# Antibody substitutions against a DUF1425 domain-containing protein

The target is a DUF1425 domain-containing protein from Opitutae.

Target sequence: MKPNLWLILLASAALAGCATPFRAPEDVSHIKLDTADSRLVRVEKVWLEGKQGHLAVRGYVLKRLNNDDTSGTHLDVTLFDADGRVLRSTVEHFEPRRIPPRFRRPHSASYRVMLDPLPVGTVRIEVRAHEGHHF

Starting Fv, numbered sequentially along each chain: VH: QVQLVQSGAEVKKPGASVKVSCKASGYTSTYRAIHWVRQAPGQGLEWMGYIVPGNGYTKYNEKFKGKATMTSDTSASTAYMELSSLRSDDTAVYYCARASPSSGGYFAYWGQGTTVTVSS VL: DIVMTQSPSTLSASVGDRVTITCKASQSINNELAWYQQKPGKAPKLLISDASSLQSGVPSRFSGSGSGTEFTLTISSLQPDDFATYFCQQYYGGDRTFGQGTKLEIK

Predicted structure:
Amino acid sequence: MKPNLWLILLASAALAGCATPFRAPEDVSHIKLDTADSRLVRVEKVWLEGKQGHLAVRGYVLKRLNNDDTSGTHLDVTLFDADGRVLRSTVEHFEPRRIPPRFRRPHSASYRVMLDPLPVGTVRIEVRAHEGHHF
Amino acid sequence: QVQLVQSGAEVKKPGASVKVSCKASGYTSTYRAIHWVRQAPGQGLEWMGYIVPGNGYTKYNEKFKGKATMTSDTSASTAYMELSSLRSDDTAVYYCARASPSSGGYFAYWGQGTTVTVSS
Amino acid sequence: DIVMTQSPSTLSASVGDRVTITCKASQSINNELAWYQQKPGKAPKLLISDASSLQSGVPSRFSGSGSGTEFTLTISSLQPDDFATYFCQQYYGGDRTFGQGTKLEIK
């Protein structure tokens, strides 16, 4: 299992003395990460990554059905507050969008979705694979 | 369907503590907050804060920080609120409440209330 | 904190009357306001969300309106069952706040 790289160091950027330091994200250890599969794609792993002062949700997806074309599959990334209100919803993509057929070893795609700025009150993030029109 | 059932009334002396429980059933989710609301005798409603049971995240109304401690036991579908260093002005009915599954911010489901009486 | 101020504090009316209760927010809360009814010894009951959306099972004589800073709850034809205390609540901010309540008394 890959370690969670959540802990972003606050580093004062000393360049020219005018650079603002990157803020560590607020404590997000409380954020629940959920996944939902589509007919064509399984969202296998999800984690939060802090890097260079930016917060992202990352993970991998796998092709569920050997010969189907995954190029039309999207990731719906939805951020929820403590009551389940939607604070943000975006349509994202994994790469490669056409996941190779699974023969003897699964092939995967990856995704990285920037969350900055994180809406205040975010307690849950869902990464949902989706085929078809988004409403 | 969604039900919130609270523990029974408590009578306490000043300086004691009390722990009120709120058991959720029906469409329970560990990712949705259980809120606590206070109503002193003859007074209005006062939001105290919430706990998200699945991860233990709490948000307190600043007025109640240091007075109230919210915890949960997800295996029992139960939220708790402990009041410490009780004073007579902590006498109130304490409600737990939840938003509906389809929306948030407001409270579609309420416990029956737990009366806490603090008297010398 | 966002202060919610209700008026009037007490309202006396007769069965069949049209009554209006007002709730004012100390800053804009868009439409993020709910109305509750509370009868003595009972928990509050949600009537209206999002300023105007009537909850399932609530009689159609109840209606809500307003946005921004001023909101109203209207009962178009008061019934005996409507004797209660009414509260508004904002959920625009992270903290929730309630109005102080309006006691509706039937003459």
């Amino acid at each position: 299992m890959k370690p969670n790289l959540w802990l972003i160091l606050l580093a004062s950027a000393a360049l020219a003395g005018c650079a603002t330091p990157f803020r560590a994200p607020e404590d997000v250890s409380h954020i629940k990460l959920d996944t939902a599969d589509s007919r064509l794609v399984r969202v296998e792993k999800v984690w939060l990554e802090g890097k260079q002062g930016h917060l992202a949700v990352r993970g991998y997806v796998l092709k569920r059905l050997n010969n189907d074309d995954t190029s039309g599959t999207h990731l719906d990334v939805t951020l929820f507050d403590a009551d389940g209100r939607v604070l943000r919803s975006t349509v994202e993509h994994f790469e490669p969008r056409r996941i190779p057929p699974r023969f003897r070893r699964p092939h995967s795609a990856s995704y990285r979705v920037m969350l900055d700025p994180l809406p205040v009150g975010t307690v849950r993030i869902e990464v949902r694979a989706h085929e078809g029109h988004h409403f | 369907q969604v039900q919130l059932v609270q523990s029974g009334a408590e009578v306490k002396k000043p300086g004691a503590s009390v722990k009120v429980s709120c058991k959720a059933s029906g469409y329970t989710s560990t990712y949705r907050a259980i809120h606590w609301v206070r109503q002193a005798p003859g007074q209005g409603l006062e939001w105290m804060g919430y706990i998200v049971p699945g991860n233990g995240y709490t948000k307190y109304n600043e007025k109640f920080k240091g007075k109230a401690t919210m915890t949960s036991d997800t295996s029992a579908s139960t939220a708790y609120m402990e009041l410490s260093s009780l004073r007579s002005d902590d006498t109130a009915v304490y409600y737990c409440a939840r938003a509906s599954p389809s929306s948030g911010g407001y409270f579609a489901y309420w416990g029956q209330g737990t009366t806490v009486t603090v008297s010398s | 904190d966002i202060v919610m101020t209700q008026s009037p504090s007490t309202l006396s009316a007769s069965v069949g009357d049209r009554v209006t209760i007002t709730c004012k927010a100390s800053q804009s809360i868009n439409n993020e306001l709910a109305w509750y009814q509370q009868k003595p010894g009972k928990a509050p009951k949600l009537l209206i969300s999002d300023a105007s959306s009537l909850q399932s099972g609530v009689p159609s004589r109840f209606s809500g309106s307003g946005s921004g800073t001023e909101f109203t709850l209207t009962i178009s034809s008061l019934q005996p069952d409507d004797f209660a205390t009414y509260f508004c609540q904002q959920y625009y901010g992270g903290d929730r706040t309630f109005g102080q309540g309006t006691k509706l008394e039937i003459k």

All structures and binding outcomes here are computer predictions, not measurements.

## VH Y31D

What happens when aspartate replaces this CDR-H1 tyrosine?

Predicted affinity increases, and VH Y31D enters the working design. The tyrosine hydrogen-bonds to target K32 and rests against K32 and R124. Aspartate keeps the R124 contact and forms a salt bridge with K32, which probably outweighs repulsion from target D34.

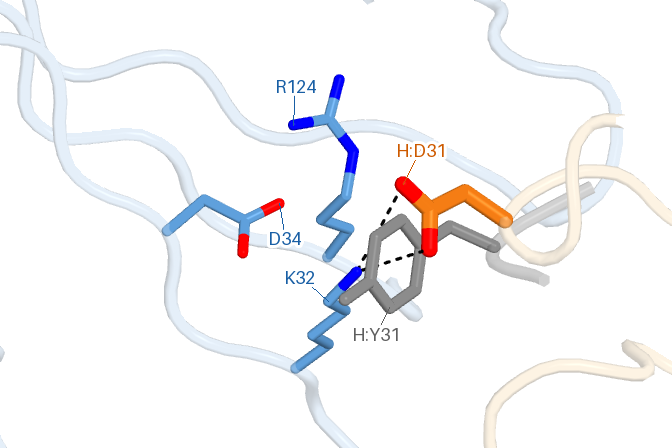
VH Y31D with target K32, D34 and R124, showing the old side chain in gray, the new in orange and target residues in blue. Throughout, dashed lines are the polar contacts of just the one model drawn; a bond that most other predictions lack is treated as absent in the text.

## VH G104W

How does tryptophan fare in place of this CDR-H3 glycine?

It decreases predicted affinity sharply and is dropped. The glycine only grazes target D83 and R85. With tryptophan, the antibody cannot be placed reliably, so crowding is only a guess.

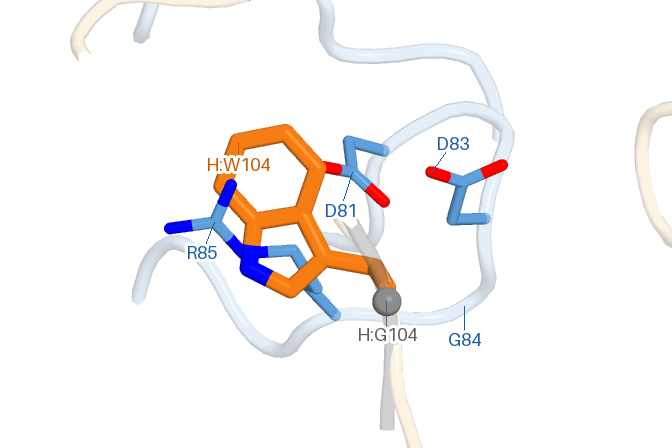
VH G104W laid onto the earlier pose, with target D81, D83, G84 and R85.

## VL G94T

What does threonine do at this CDR-L3 position?

Predicted affinity increases, so the substitution stays. Glycine has no stable contact, whereas threonine lies against target V120, and the neighboring VL G93 backbone gains a hydrogen bond to target R85. The branched side chain may both add contact and steady the loop.

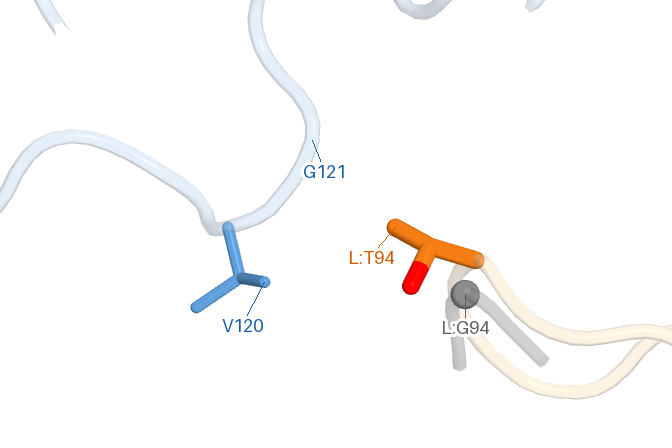
VL G94T with target V120 and G121.

## VH G54S and VL Y91G

What if CDR-H2 gains a serine while CDR-L3 loses a ring?

The pair increases predicted affinity and joins the working design. VH S54 touches target K32, a contact glycine lacks, and VL 91 keeps its backbone hydrogen bond to target R85. VL R96 gains a salt bridge to target D81, while VH G105 loses its backbone bond to target D83. Neither substitution can be credited alone.

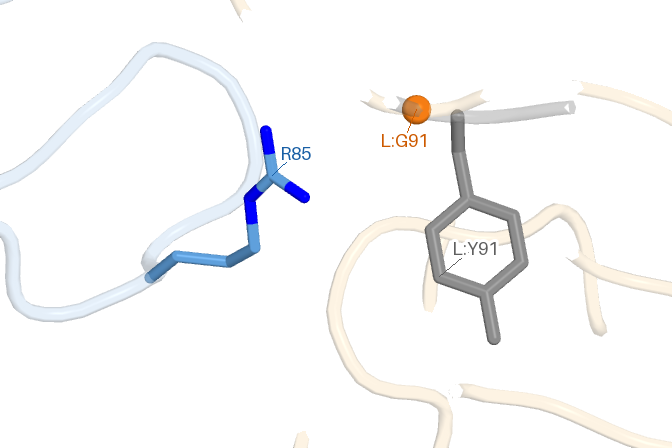
VL Y91G with target R85.

## VH H35K

How does lysine compare with this CDR-H1 histidine?

Predicted affinity decreases, and histidine stays. Its hydrogen bond to target D83 becomes a salt bridge, but VL G93 loses its bond to target R85 and VL R96 its bridge to target D81. The longer, charged side chain may unsettle this network.

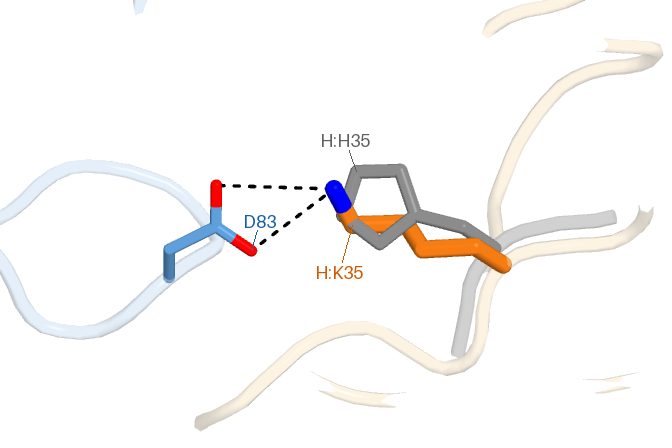
VH H35K with target D83.

## VL R96W

What follows from exchanging this CDR-L3 arginine for tryptophan?

A large decrease in predicted affinity follows, so arginine remains. It bridges target D81 and D83 despite lying near target R85. The variant has no dependable pose, but losing the charge that pairs with both aspartates is a likely cause.

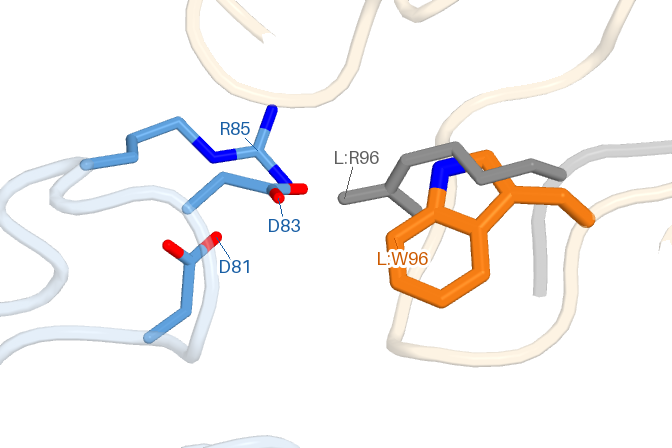
VL R96W with target D81, D83 and R85.

## VH D31Y

What does restoring the starting tyrosine do now?

It decreases predicted affinity, and aspartate is kept. In the working design, VH D31 forms salt bridges with both target K32 and R124. Tyrosine lies against these and hydrogen-bonds to target D34, apparently a poor trade for charge pairing.

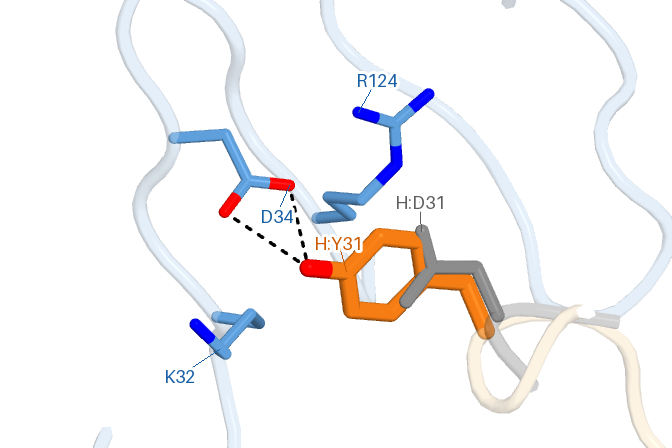
VH D31Y with target K32, D34 and R124.

## VH Y57R

How does arginine perform in place of this CDR-H2 tyrosine?

Predicted affinity decreases steeply, and the design is set aside. The tyrosine rests on target H30 and V123, a surface that plausibly suits a ring better than a flexible cation. The variant's own placement is uncertain.

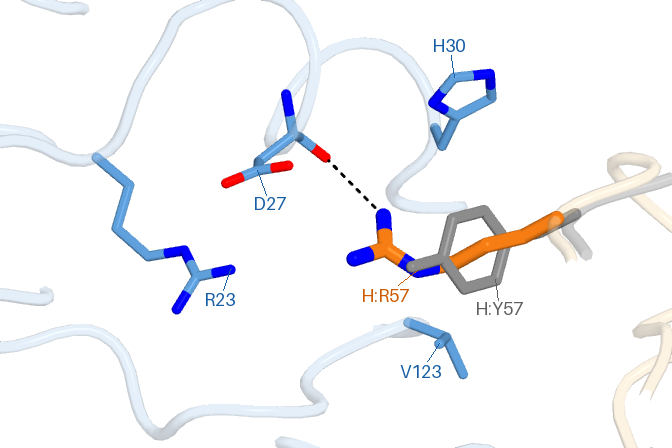
VH Y57R with target R23, D27, H30 and V123.

## VH A33W

What if this CDR-H1 alanine becomes tryptophan?

Predicted affinity decreases greatly, so alanine stays. It sits against target A82, with their backbones hydrogen-bonded. Such a close approach probably leaves no room for tryptophan, though no reliable pose emerges to confirm it.

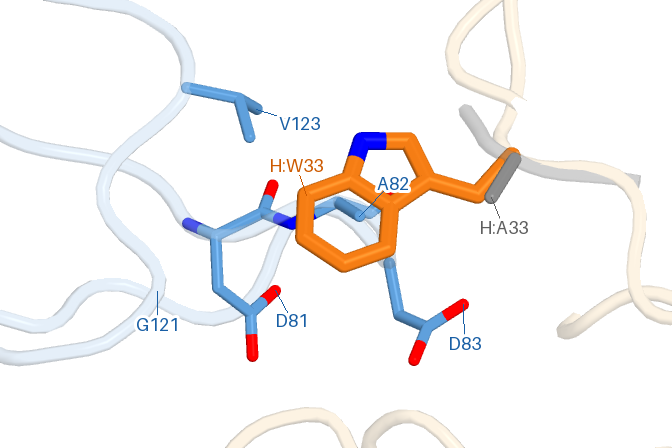
VH A33W laid onto the earlier pose, with target D81, A82, D83, G121 and V123.

## VH S54I

What does isoleucine bring to this CDR-H2 position?

It brings a decrease in predicted affinity, and serine is retained. Both touch target K32, but with isoleucine the salt bridge from VH D31 to that lysine disappears. A bulkier, nonpolar neighbor may disturb the pairing.

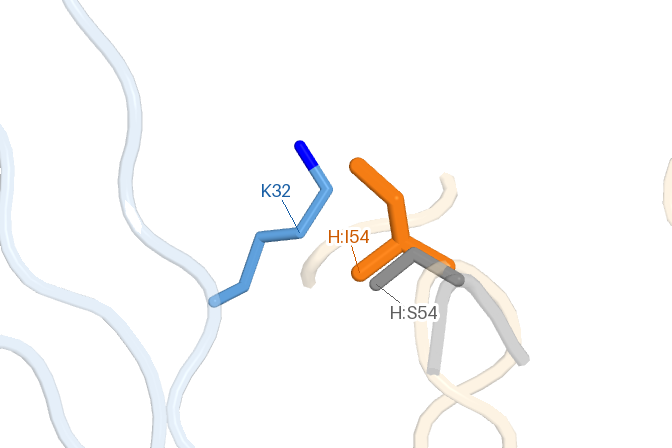
VH S54I with target K32.

## VL G91D

How does aspartate fare at this CDR-L3 position?

Predicted affinity decreases sharply, leaving glycine in place. A salt bridge to target R85 replaces the backbone hydrogen bond, but the new carboxylate also sits near target D83. That repulsion may explain why VL G93 and R96 lose their respective links to target R85 and D81.

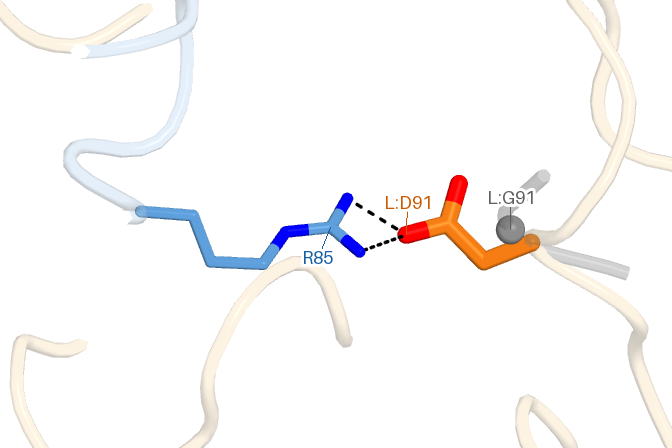
VL G91D with target R85.

## VH D31G

What happens with no side chain at VH 31?

Predicted affinity decreases, and aspartate remains. Glycine merely brushes target A82 and gives up the bridges to target K32 and R124. Aspartate's advantage over tyrosine therefore seems to come from charge more than smaller size.

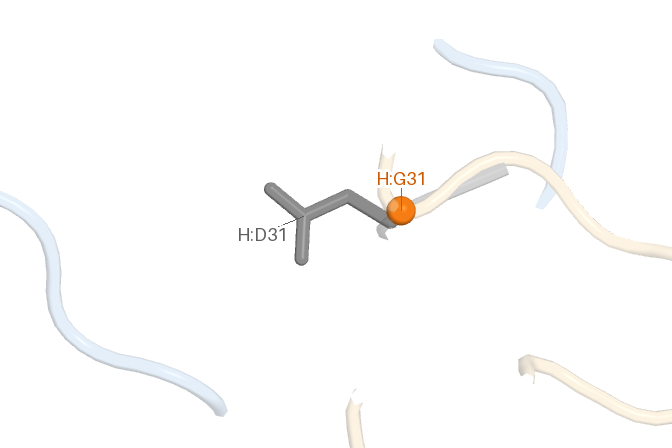
VH D31G with the old binder laid onto the new pose and no target residue close enough to draw.

## VH Y50W and VH G105R

What comes of pairing a larger CDR-H2 ring with a CDR-H3 arginine?

Together they decrease predicted affinity greatly, and neither is kept. Tryptophan, like tyrosine, contacts target A82. Where glycine hardly meets the target, arginine bridges target D81 but presses against the like-charged R85, which loses its backbone bonds from VL G91 and G93. That disruption is a plausible cause, although the substitutions are not tested separately.

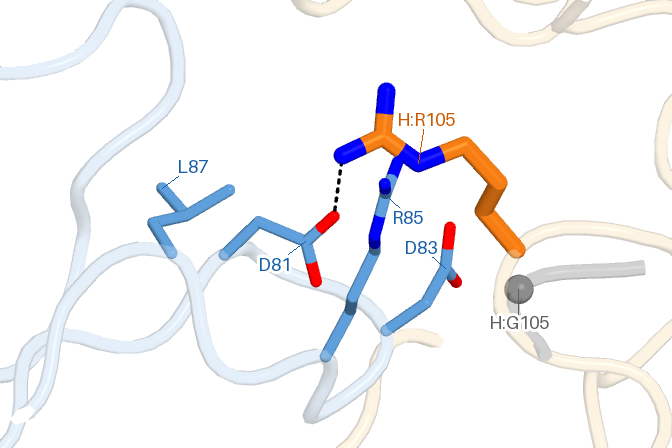
VH G105R with target D81, D83, R85 and L87.

## VL G93S

How does serine compare with this CDR-L3 glycine?

Serine decreases predicted affinity and is not adopted. It makes no lasting target contact, so the backbone bond to target R85 is lost, as is the VL R96 bridge to target D81. Glycine may permit a loop shape that supports both.

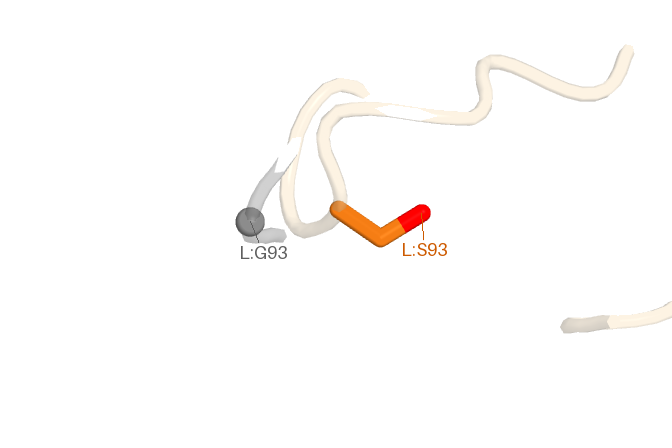
VL G93S, with no target residue close enough to draw.

## VH G104V

What does valine do at this CDR-H3 position?

Predicted affinity decreases, and glycine stays. Valine adds contact with target D83 and R85, including a backbone bond to R85, and VH G105 regains its bond to target D83. However, VL G93 loses its hold on target R85. As with tryptophan, bulk here may disturb the surrounding fit.

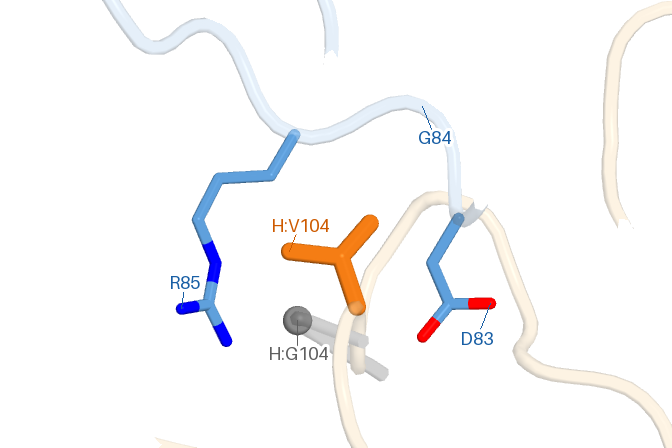
VH G104V with target D83, G84 and R85.

## VH Y50R and VH N55D

What if CDR-H2 takes on two opposite charges?

The result is a large decrease in predicted affinity, and both are dropped. In the working design, VH Y50 rests on target A82 and VH N55 hydrogen-bonds to the target H30 backbone. Charges may suit these contacts poorly, but without a trustworthy pose or separate tests the cause stays open.

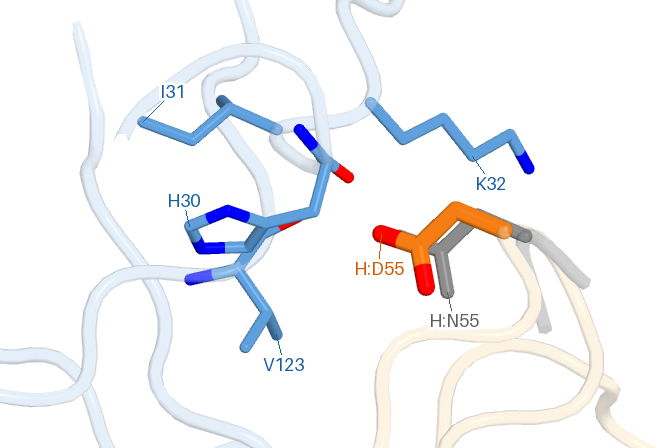
VH N55D laid onto the earlier pose, with target H30, I31, K32 and V123.

## VH V52I and VL G91Y

How does a CDR-H2 isoleucine combine with the starting CDR-L3 tyrosine?

Predicted affinity decreases, leaving the working design unchanged. Isoleucine keeps valine's contact with target A82 and adds V123, VL 91 keeps its backbone bond, and VH G105 bonds to target D83 again. Yet VH D31, VL G93 and VL R96 lose their links to target R124, R85 and D81, respectively. These losses probably dominate, and either substitution could be responsible.

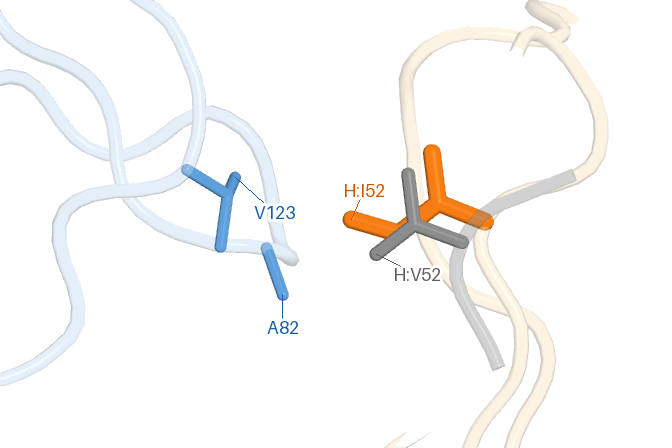
VH V52I with target A82 and V123.

## VH Y31D, VH G54S, VL Y91G and VL G94T

The best design overall carries these four substitutions. Its predicted affinity increases greatly over the start, with moderate confidence in the modelled interface.

Final Fv: VH: QVQLVQSGAEVKKPGASVKVSCKASGYTSTDRAIHWVRQAPGQGLEWMGYIVPSNGYTKYNEKFKGKATMTSDTSASTAYMELSSLRSDDTAVYYCARASPSSGGYFAYWGQGTTVTVSS VL: DIVMTQSPSTLSASVGDRVTITCKASQSINNELAWYQQKPGKAPKLLISDASSLQSGVPSRFSGSGSGTEFTLTISSLQPDDFATYFCQQGYGTDRTFGQGTKLEIK

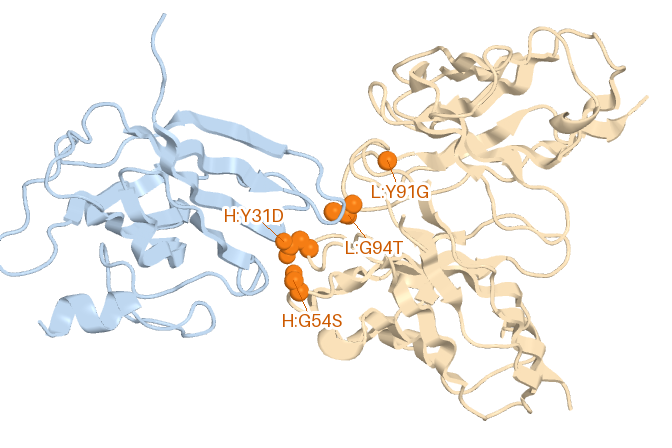
The final complex, with the target in pale blue, the binder in pale orange and side chains that differ from the start as orange spheres.

## What this target wants from a binder

The predictions favor a close grip on the target loop from D81 to R85. Arginine at VL 96 pairs with target D81 and D83, while VH H35 and R32 hydrogen-bond to target D83. A small alanine at VH 33 meets target A82, alongside VH Y50 and V52. Target R85 is held by the acidic VL E32 and the glycine backbones at VL 91 and 93.

Around this core, they favor aspartate at VH 31 facing target K32 and R124, with serine preferred to isoleucine at VH 54. Tyrosine at VH 57 covers target H30 and V123, VH N55 bonds to the target H30 backbone, and threonine at VL 94 reaches target V120.

They disfavor bulk at VH 33 and 104, a serine at VL 93, loss of the VL 96 charge, and new charges around target D83 and R85. An added salt bridge there does not raise predicted affinity in any design that also loses existing CDR-L3 contacts.